The target was a DUF5655 domain-containing protein from the Bacteroidota/Chlorobiota group (the sequence may cover just one domain): MKDKLTESFLLSIEEIEPILLKEHFKKYSFVKKGYAYFIQYRRKDCEVEFIFGPPEFQIEFIVFTTKGKFSFKDLLKEPDIANWVKKNKYNQADRRDIRNEIVWFVELLKISLPIIE

The starting binder was a nanobody (VHH): QVQLQESGGGVVGPGGSLRLACAFSGRTFSTFSFAWFRQTPGEERDFVAAISSDGSYISYGDFVEGRFTITRDNAKNTVNLQMNFLKPEDTADYYCAARDTSDSAYQLKYWGQGTQVTVSS

The two are predicted to dock like this:
Amino acid sequence: MKDKLTESFLLSIEEIEPILLKEHFKKYSFVKKGYAYFIQYRRKDCEVEFIFGPPEFQIEFIVFTTKGKFSFKDLLKEPDIANWVKKNKYNQADRRDIRNEIVWFVELLKISLPIIE
Amino acid sequence: QVQLQESGGGVVGPGGSLRLACAFSGRTFSTFSFAWFRQTPGEERDFVAAISSDGSYISYGDFVEGRFTITRDNAKNTVNLQMNFLKPEDTADYYCAARDTSDSAYQLKYWGQGTQVTVSS
């Protein structure tokens, strides 16, 4: 199956893997199921998961630590994270820039980890 | 128990049009996002079109090339695929699929039985 959004996501996630590795996250799982991709990266006692596929074609971002599971909504409950998100919004009018969206989520991960780990 | 039922398939000549419908029942329609897929024998299902639960986001597979339009009708609990300028390559079984966006985890779980579209010269 080929569509431009999925192709862009797969290329973009591959491009950002060195950034995750610098933060000690190694690819743990790469699974296609239900026409969506589930990509997991792990470091000691922490996992981040990216989910992308139809029908929404939006990145779902989930962090697991020993304290629990943190979706994007859960992260926004932390005041310092919510403030960062307010000041650092990505351009939602250009949803076809999936690479920048992934990079943005990686930056969100980096500022979140000291708080949720 | 969610049910999806496709209709509107048939046989048309090249350049013709068909309108597929996906009737939804069993749960609250407005929390569901929908997609159309197609499949030819011996191949994986191919993405055709998708529409978000509020209708604000729509996407098409590359092969659609502006020829198909997905819509949803919340009053009738249906999702439609208008198919114009049909080509022999569009011959396939067309499936409606759905996800309940109120669920916390991704699951493209619900599928119809399919409706056949045949484009023959």

The site centred on the target loop P54, P55, E56 and F57. The nanobody surrounded P55 with S33, A35, A50, R99 and L108, while its S33, Y57 and R99 engaged E56. Binder Y106 lay against a hydrophobic strand surface formed by target A36, F38 and I51. The framework took part too, with F37, R45 and W111 around target Y35, and F47 and D62 at the target's N-terminus.

Numbering is sequential along each chain and follows no antibody scheme. Nothing here was measured: all structures and binding effects were computational predictions. Each candidate was made from, and compared with, the best design so far, called the reference.

## Candidate 1: S33H

S33, in the binder's CDR1, sat against target P55 and hydrogen bonded to E56. With histidine there, predicted affinity fell. The model could not place the variant reliably, so there were no new contacts to read, but an imidazole ring may have been too big for a spot so close to the loop.

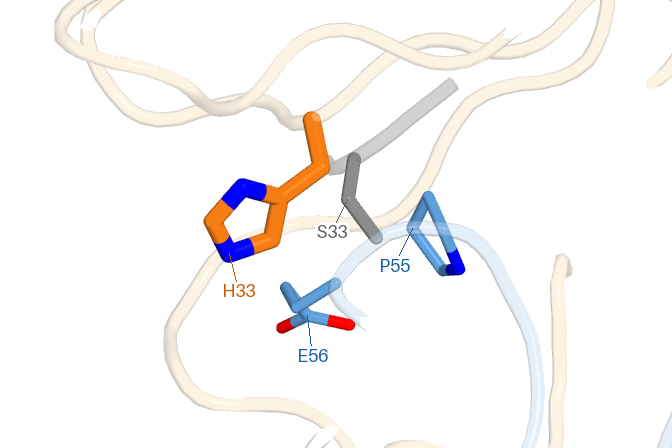
Binder S33H near target P55 and E56, with the old side chain in gray, the new one in orange and target residues in blue. Here and below, any dashes link polar atoms that lie close in one sampled model; the text counts only contacts that most of the models share.

## Candidate 2: F34L

The next CDR1 residue, F34, only grazed target P55. Changing it to leucine was expected to hurt, and no dependable binding mode emerged. Such a marginal contact hardly explains the loss. This position usually faces a nanobody's core, so the mutation may have altered the support for CDR1.

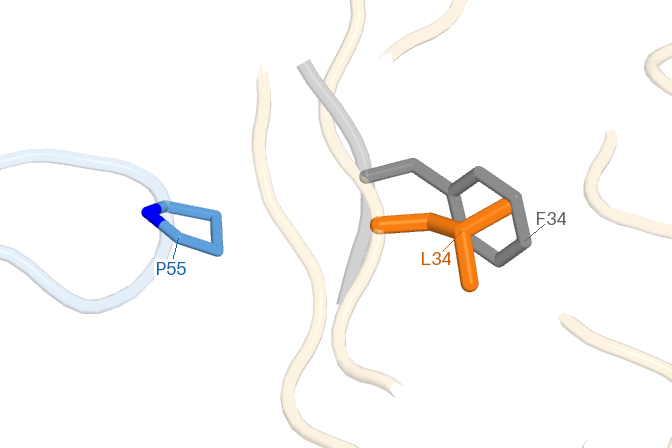
Binder F34L beside target P55.

## Candidate 3: S52N + S104D

Neither S52 in CDR2 nor S104 in CDR3 had a consistent contact with the target. Together, the two mutations raised predicted affinity, and this candidate replaced the starting design as the reference.

D104 formed a salt bridge with target K69, while N52 still had no steady partner. Elsewhere in CDR3, Q107 gained contact with target K33, Y106 left A36, and R99 lost its salt bridge to E60 and its packing against E56, though it kept the E56 charge pair. The new salt bridge is a plausible source of the gain, but neither mutation was tried alone.

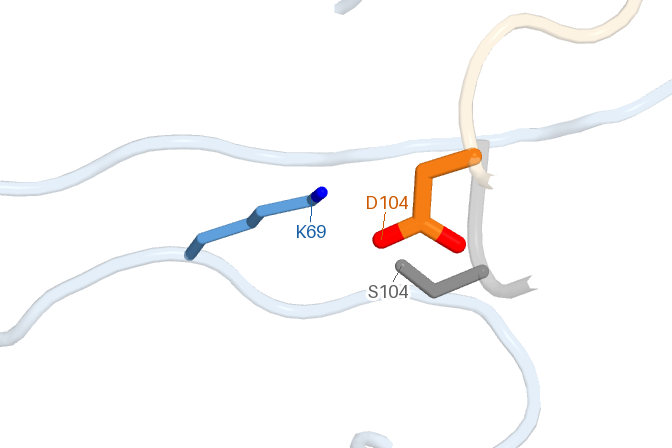
Binder S104D and target K69.

## Candidate 4: S33I

Isoleucine replaced the CDR1 serine that touched target P55 and hydrogen bonded to E56. By the model, this variant was less likely to bind, and its position on the target was uncertain. Isoleucine has no hydroxyl and adds branched bulk. Since polar histidine had also done poorly, size looked like a shared problem.

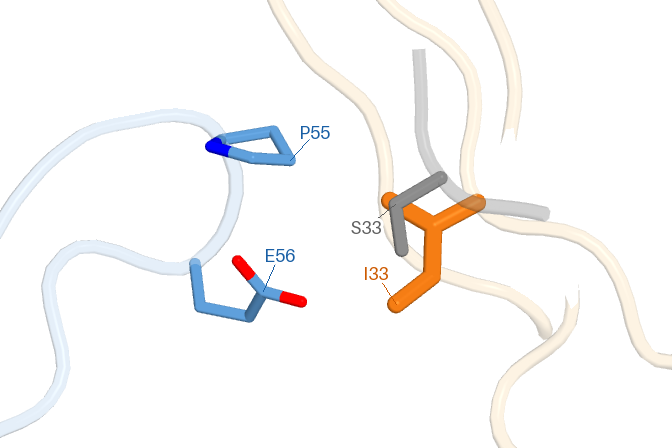
Binder S33I with target P55 and E56.

## Candidate 5: A35Y + L108T

In the reference, A35 of CDR1 brushed target P55, and L108 of CDR3 rested on both P54 and P55. The pair of mutations was predicted to destabilize the complex severely. No reliable pose was found. Tyrosine may have crowded the prolines while threonine removed hydrophobic cover from them, but the two effects could not be separated.

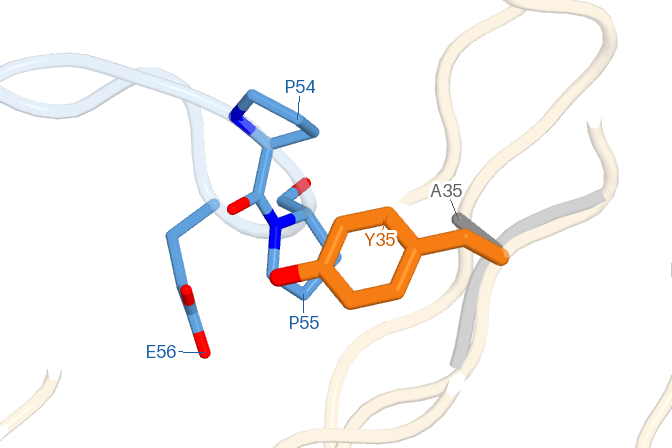
Binder A35Y, laid onto the earlier design's pose, with target P54, P55 and E56.

## Candidate 6: Y106H

Y106 in CDR3 lay across target F38, I51, E60 and I62. Putting histidine in its place lowered predicted affinity and left the binding geometry unresolved. A smaller, more polar ring would probably cover this largely hydrophobic patch less well.

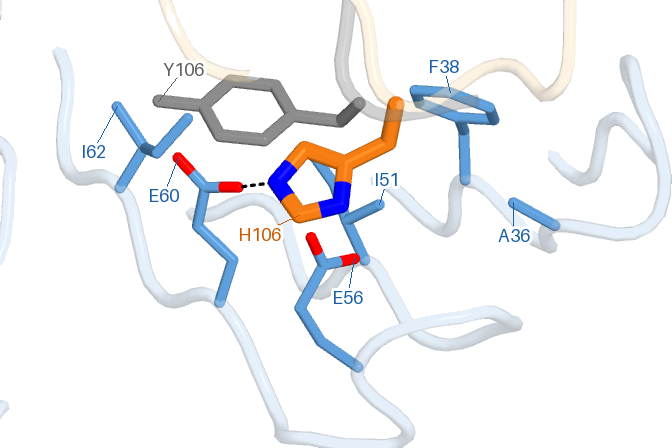
Binder Y106H among target residues including F38, I51, E60 and I62.

## Candidate 7: R99H

R99 in CDR3 leaned on target P55 and formed a salt bridge with E56. Histidine here was expected to hurt binding. The model offered no trustworthy arrangement, but histidine is shorter than arginine and mostly uncharged at neutral pH, so it was unlikely to keep either interaction intact.

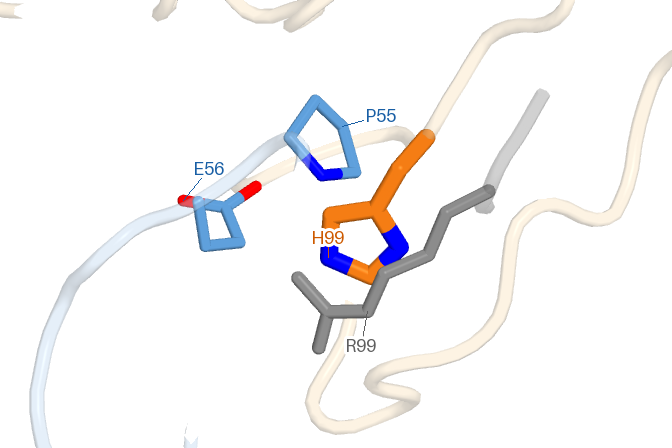
Binder R99H next to target P55 and E56.

## Candidate 8: Y57I

This mutation swapped the CDR2 tyrosine that lay against target E56 for isoleucine. Predicted affinity rose, and Y57I joined S52N + S104D in the reference.

Binder I57 contacted target Q58 instead of E56. A compact aliphatic side chain may have fitted this edge of the loop better than a long aromatic one, although the exchange of partners does not by itself explain the gain.

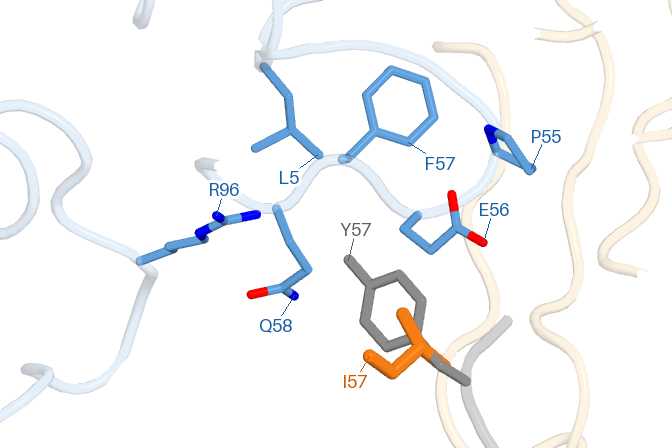
Binder Y57I with target residues including E56, F57 and Q58.

## Candidate 9: S33M + A35V

Both CDR1 positions faced target P55: S33 touched it and hydrogen bonded to E56, while A35 only just reached it. The model rated the double mutant much less likely to bind and could not settle on a pose. Both replacements were larger than the originals, which again suggested little spare room around P55, though neither could be blamed individually.

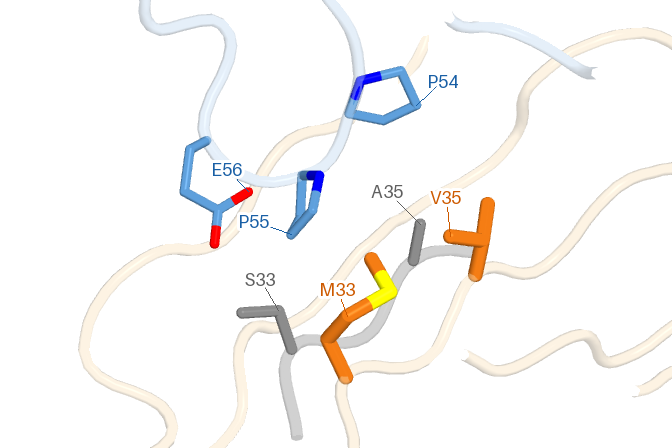
Binder S33M + A35V with target P54, P55 and E56.

## Candidate 10: Q107E

Q107 in CDR3 rested against target K33, and glutamate offered nearly the same shape with a negative charge. The mutation was predicted to destabilize the complex.

E107 kept the K33 contact and added one with target G34, but formed no salt bridge. It may have paid the cost of partly desolvating a charge without a well-placed partner in return. A nearby lysine does not guarantee an ion pair.

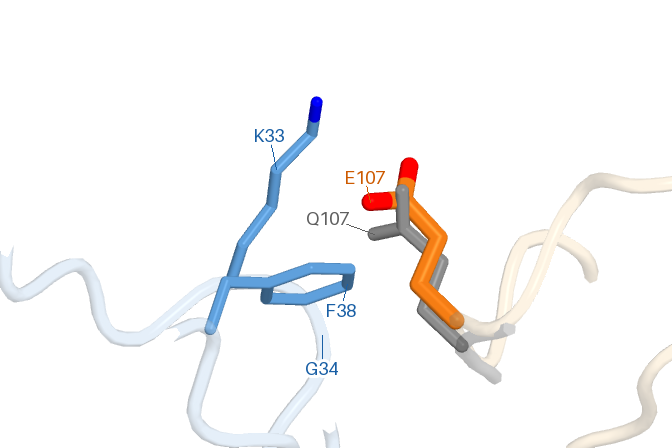
Binder Q107E near target K33, G34 and F38.

## Candidate 11: K109W

K109 in CDR3 had no regular partner on the target. When it became tryptophan, predicted affinity fell sharply. With no credible pose and no old contact to lose, the contacts gave no explanation. Possibly the large indole could not be accommodated in the way this reference sat on the target.

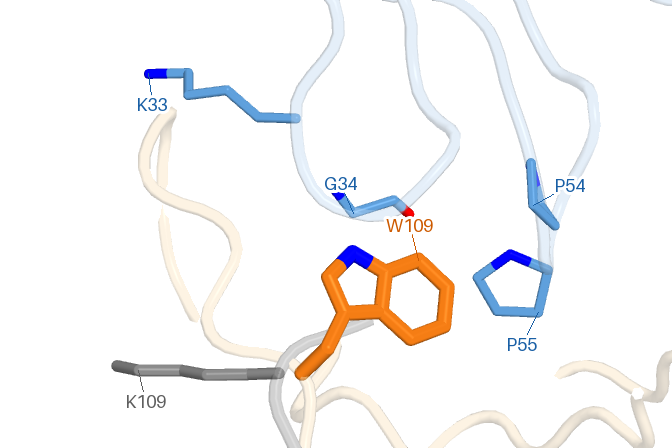
Binder K109W, laid onto the earlier design's pose, with target K33, G34, P54 and P55.

## Candidate 12: L108H

Histidine replaced the CDR3 leucine covering target P54 and P55. This was expected to hurt badly, and the variant could not be docked with confidence. Proline rings offer a nonpolar surface that suits leucine. A polar replacement probably matched it poorly, which would also fit the threonine in candidate 5.

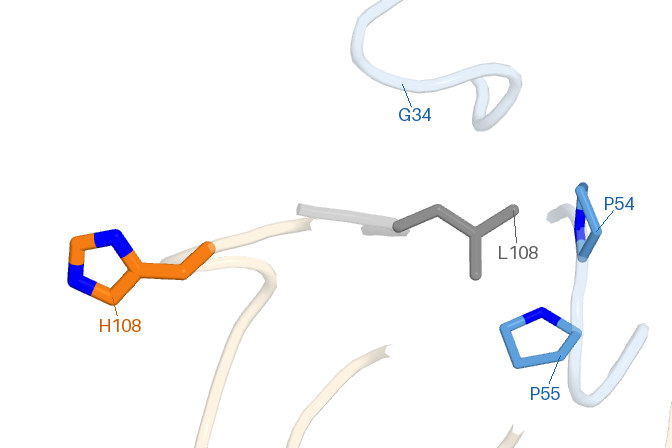
Binder L108H, laid onto the earlier design's pose, with target G34, P54 and P55.

## Candidate 13: Y106N

Here the CDR3 tyrosine spanning target F38, I51, E60 and I62 became asparagine. The result was a steep fall in predicted affinity.

N106 still touched I51 and E60 and hydrogen bonded to E60, and binder F47 picked up target P54. However, the contacts with F38 and I62 were gone. The new hydrogen bond apparently did not repay the lost hydrophobic surface. Together with the milder loss for histidine, this suggested that the position needed a large aromatic ring.

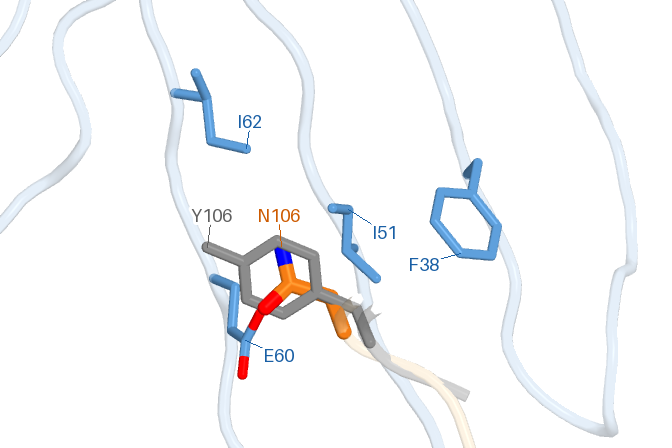
Binder Y106N with target F38, I51, E60 and I62.

## Candidate 14: R99Y + A105R + Q107S

All three mutations were in CDR3. R99 had touched target P55 and paired with E56, A105 had skimmed F38, and Q107 had lain against K33. By the model, the combination was far less likely to bind, and it had no well-defined pose. It removed the charge that paired with E56, put a long cation near a hydrophobic patch and shortened the side chain reaching K33. Any of these could have contributed.

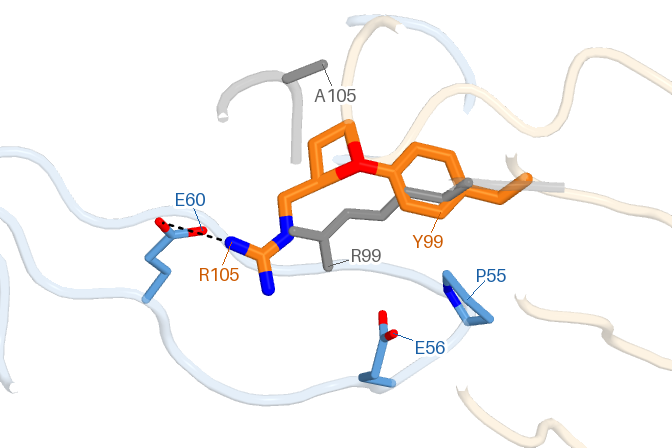
Binder R99Y + A105R with target P55, E56 and E60.

## Candidate 15: S33G + Q107E + K109W

The reference was still candidate 8, in which S33 touched target P55 and hydrogen bonded to E56, Q107 contacted K33, and K109 had no steady partner. The three mutations together were predicted to stabilize the complex, and all were carried into the new reference.

The nanobody shifted on the target. W109 now lay against target Y35, P54 and P55, E107 stayed on K33, and G33 made only glancing contact with P55. Binder N52 gained a backbone-to-backbone hydrogen bond with P55, A50 reached target F57, and F47 moved from F57 to D3. In exchange, binder F37 left P54 and R45 left Y35.

Q107E and K109W had each lowered predicted affinity alone, so their effects depended on context. One reading is that removing the serine side chain let the target loop seat differently, in a pose with room for tryptophan. S33G was never tried alone, however, so the gain belonged to the combination.

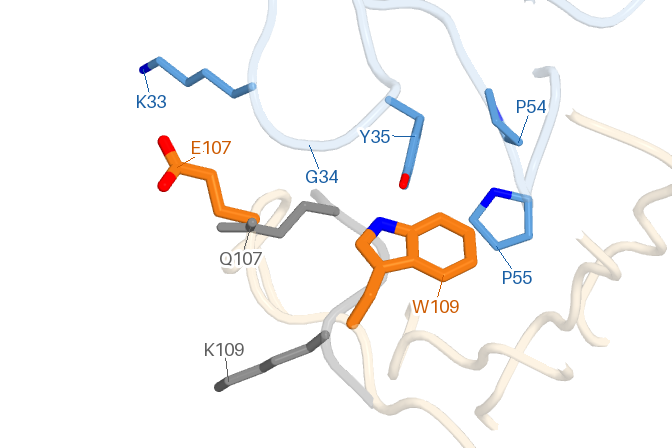
Binder Q107E + K109W, with the old binder laid onto the new pose, near target K33, G34, Y35, P54 and P55.

## Candidate 16: W109M

W109 bridged two target loops, touching Y35 on one and P54 and P55 on the other. Methionine in its place was expected to hurt, so the tryptophan stayed.

M109 reached the same residues, but the pose moved. Binder A35 met target P55, and E44 contacted K2 and hydrogen bonded to the M1 backbone. Meanwhile binder F37 lost Y35, and the backbone hydrogen bonds from N52 to P55 and from S53 to E56 disappeared. The broad, rigid indole may have held the nanobody in an orientation that allowed those CDR2 bonds.

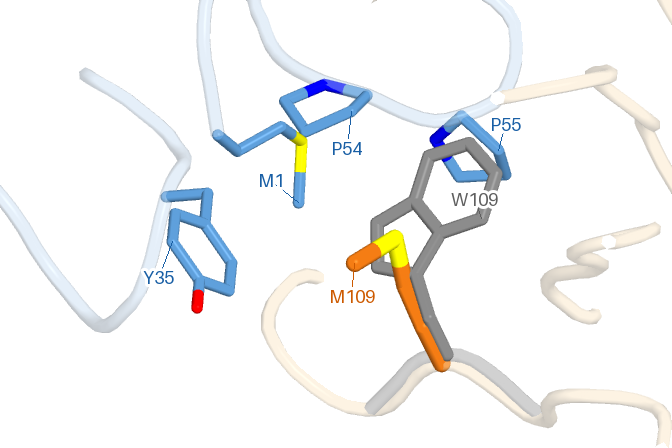
Binder W109M, with the old binder laid onto the new pose, near target M1, Y35, P54 and P55.

## Candidate 17: S59T + T101N

S59 in CDR2 was tucked against target D3, L5 and F57, hydrogen bonding to D3 and to the backbone of K4 and L5. T101 in CDR3 touched target P55 and E56. With both mutated, predicted affinity dropped a long way, and no convincing complex was modelled.

Threonine keeps the hydroxyl, but its extra methyl may not have fitted such an enclosed site. Asparagine at 101 could equally have spoiled the contact with P55.

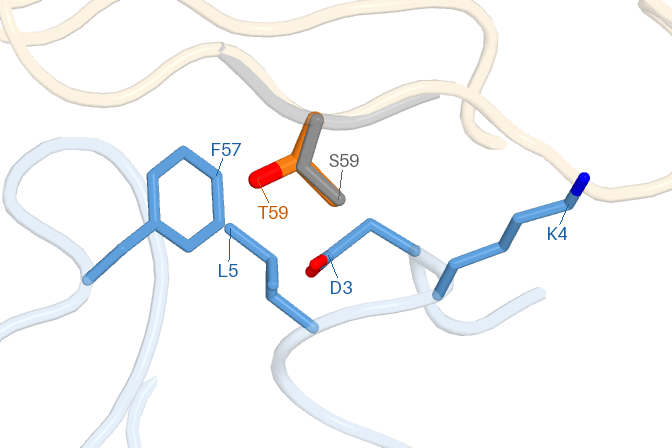
Binder S59T, laid onto the earlier design's pose, with target D3, K4, L5 and F57.

## Candidate 18: I51F + S59K + R99H

In CDR2, the binder's I51 lightly touched target P55, and S59 made the hydrogen bonds to D3, K4 and L5. R99 in CDR3 lay against P55. This set was predicted to destabilize the complex greatly, and its placement was unreliable. Lysine was unlikely to reproduce serine's short-range bonds, even with acidic D3 nearby. R99H had also fared poorly in an earlier background, and the share due to I51F was unknown.

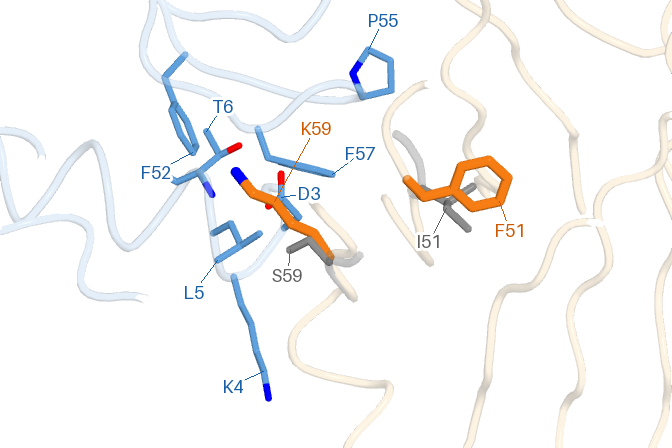
Binder S59K + I51F, laid onto the earlier design's pose, with target residues including D3, K4, L5, P55 and F57.

## Candidate 19: I58T

I58 in CDR2 had only a faint contact with target L5. Threonine here was expected to help, and this candidate became the reference.

T58 remained peripheral, just brushing target L5 and F57, so direct contacts did not explain the gain. A smaller, more polar residue may have favored a useful conformation of the strand carrying binder I57 and S59.

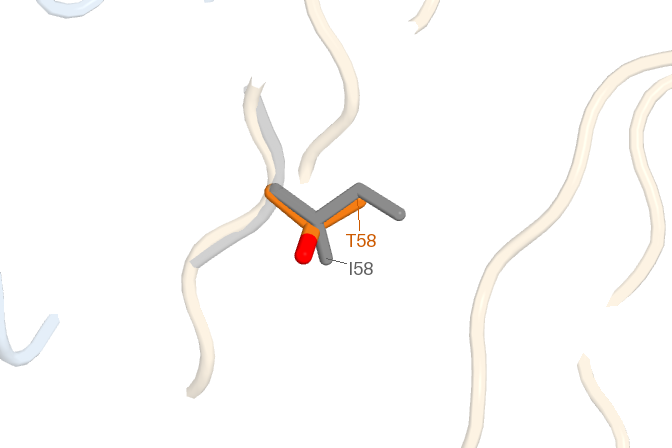
Binder I58T, with no target residue close enough to be drawn.

## The resulting design

Candidate 19 was the best overall, with predicted affinity far above the start and a confidently modelled interface. It carried S33G + S52N + Y57I + I58T + S104D + Q107E + K109W.

Its sequence was: QVQLQESGGGVVGPGGSLRLACAFSGRTFSTFGFAWFRQTPGEERDFVAAINSDGSITSYGDFVEGRFTITRDNAKNTVNLQMNFLKPEDTADYYCAARDTSDDAYELWYWGQGTQVTVSS

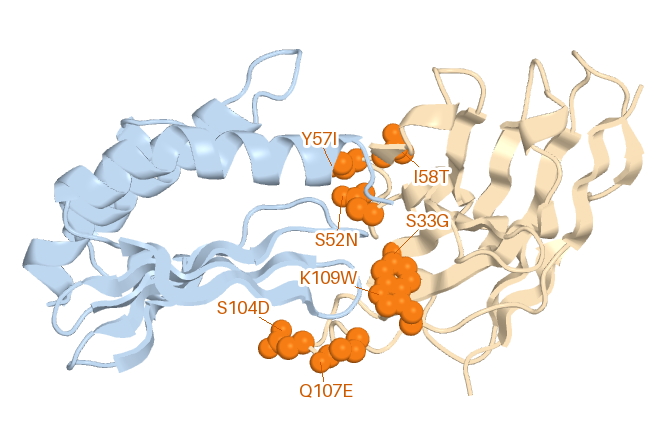
The whole final complex, with the target in pale blue, the binder in pale orange and side chains that differ from the start as orange spheres.

## What this target wanted

The predictions favored a close fit around the target's P54 to F57 loop, with large aromatics on the neighboring hydrophobic surfaces. Tyrosine at binder position 106 covered target F38 and I51 and hydrogen bonded to E60. Tryptophan at 109 spanned target Y35 and both prolines, with framework F37 and W111 also on Y35, but it was favored only when introduced with G33 and E107. Binder R99 and T101 added cover on P55, and isoleucine at 57 suited target F57 and Q58.

The favored polar contacts were short and often involved backbone. Binder N52 and S53 bonded to target P55 and E56, while S59 and Y60 held the N-terminal stretch from D3 to L5, making serine the residue to keep at 59. Threonine was preferred to isoleucine beside it, at 58. Salt bridges seemed less important by the end, since neither the D104 nor the R99 pairing remained in the final interface.

The predictions argued against added bulk at binder 33 and probably 35, smaller polar residues at 106, methionine in place of W109 and, at least in the earlier pose, histidine at 99 or a polar residue at 108. Larger residues at 59 also looked risky, though they were tried only alongside other mutations.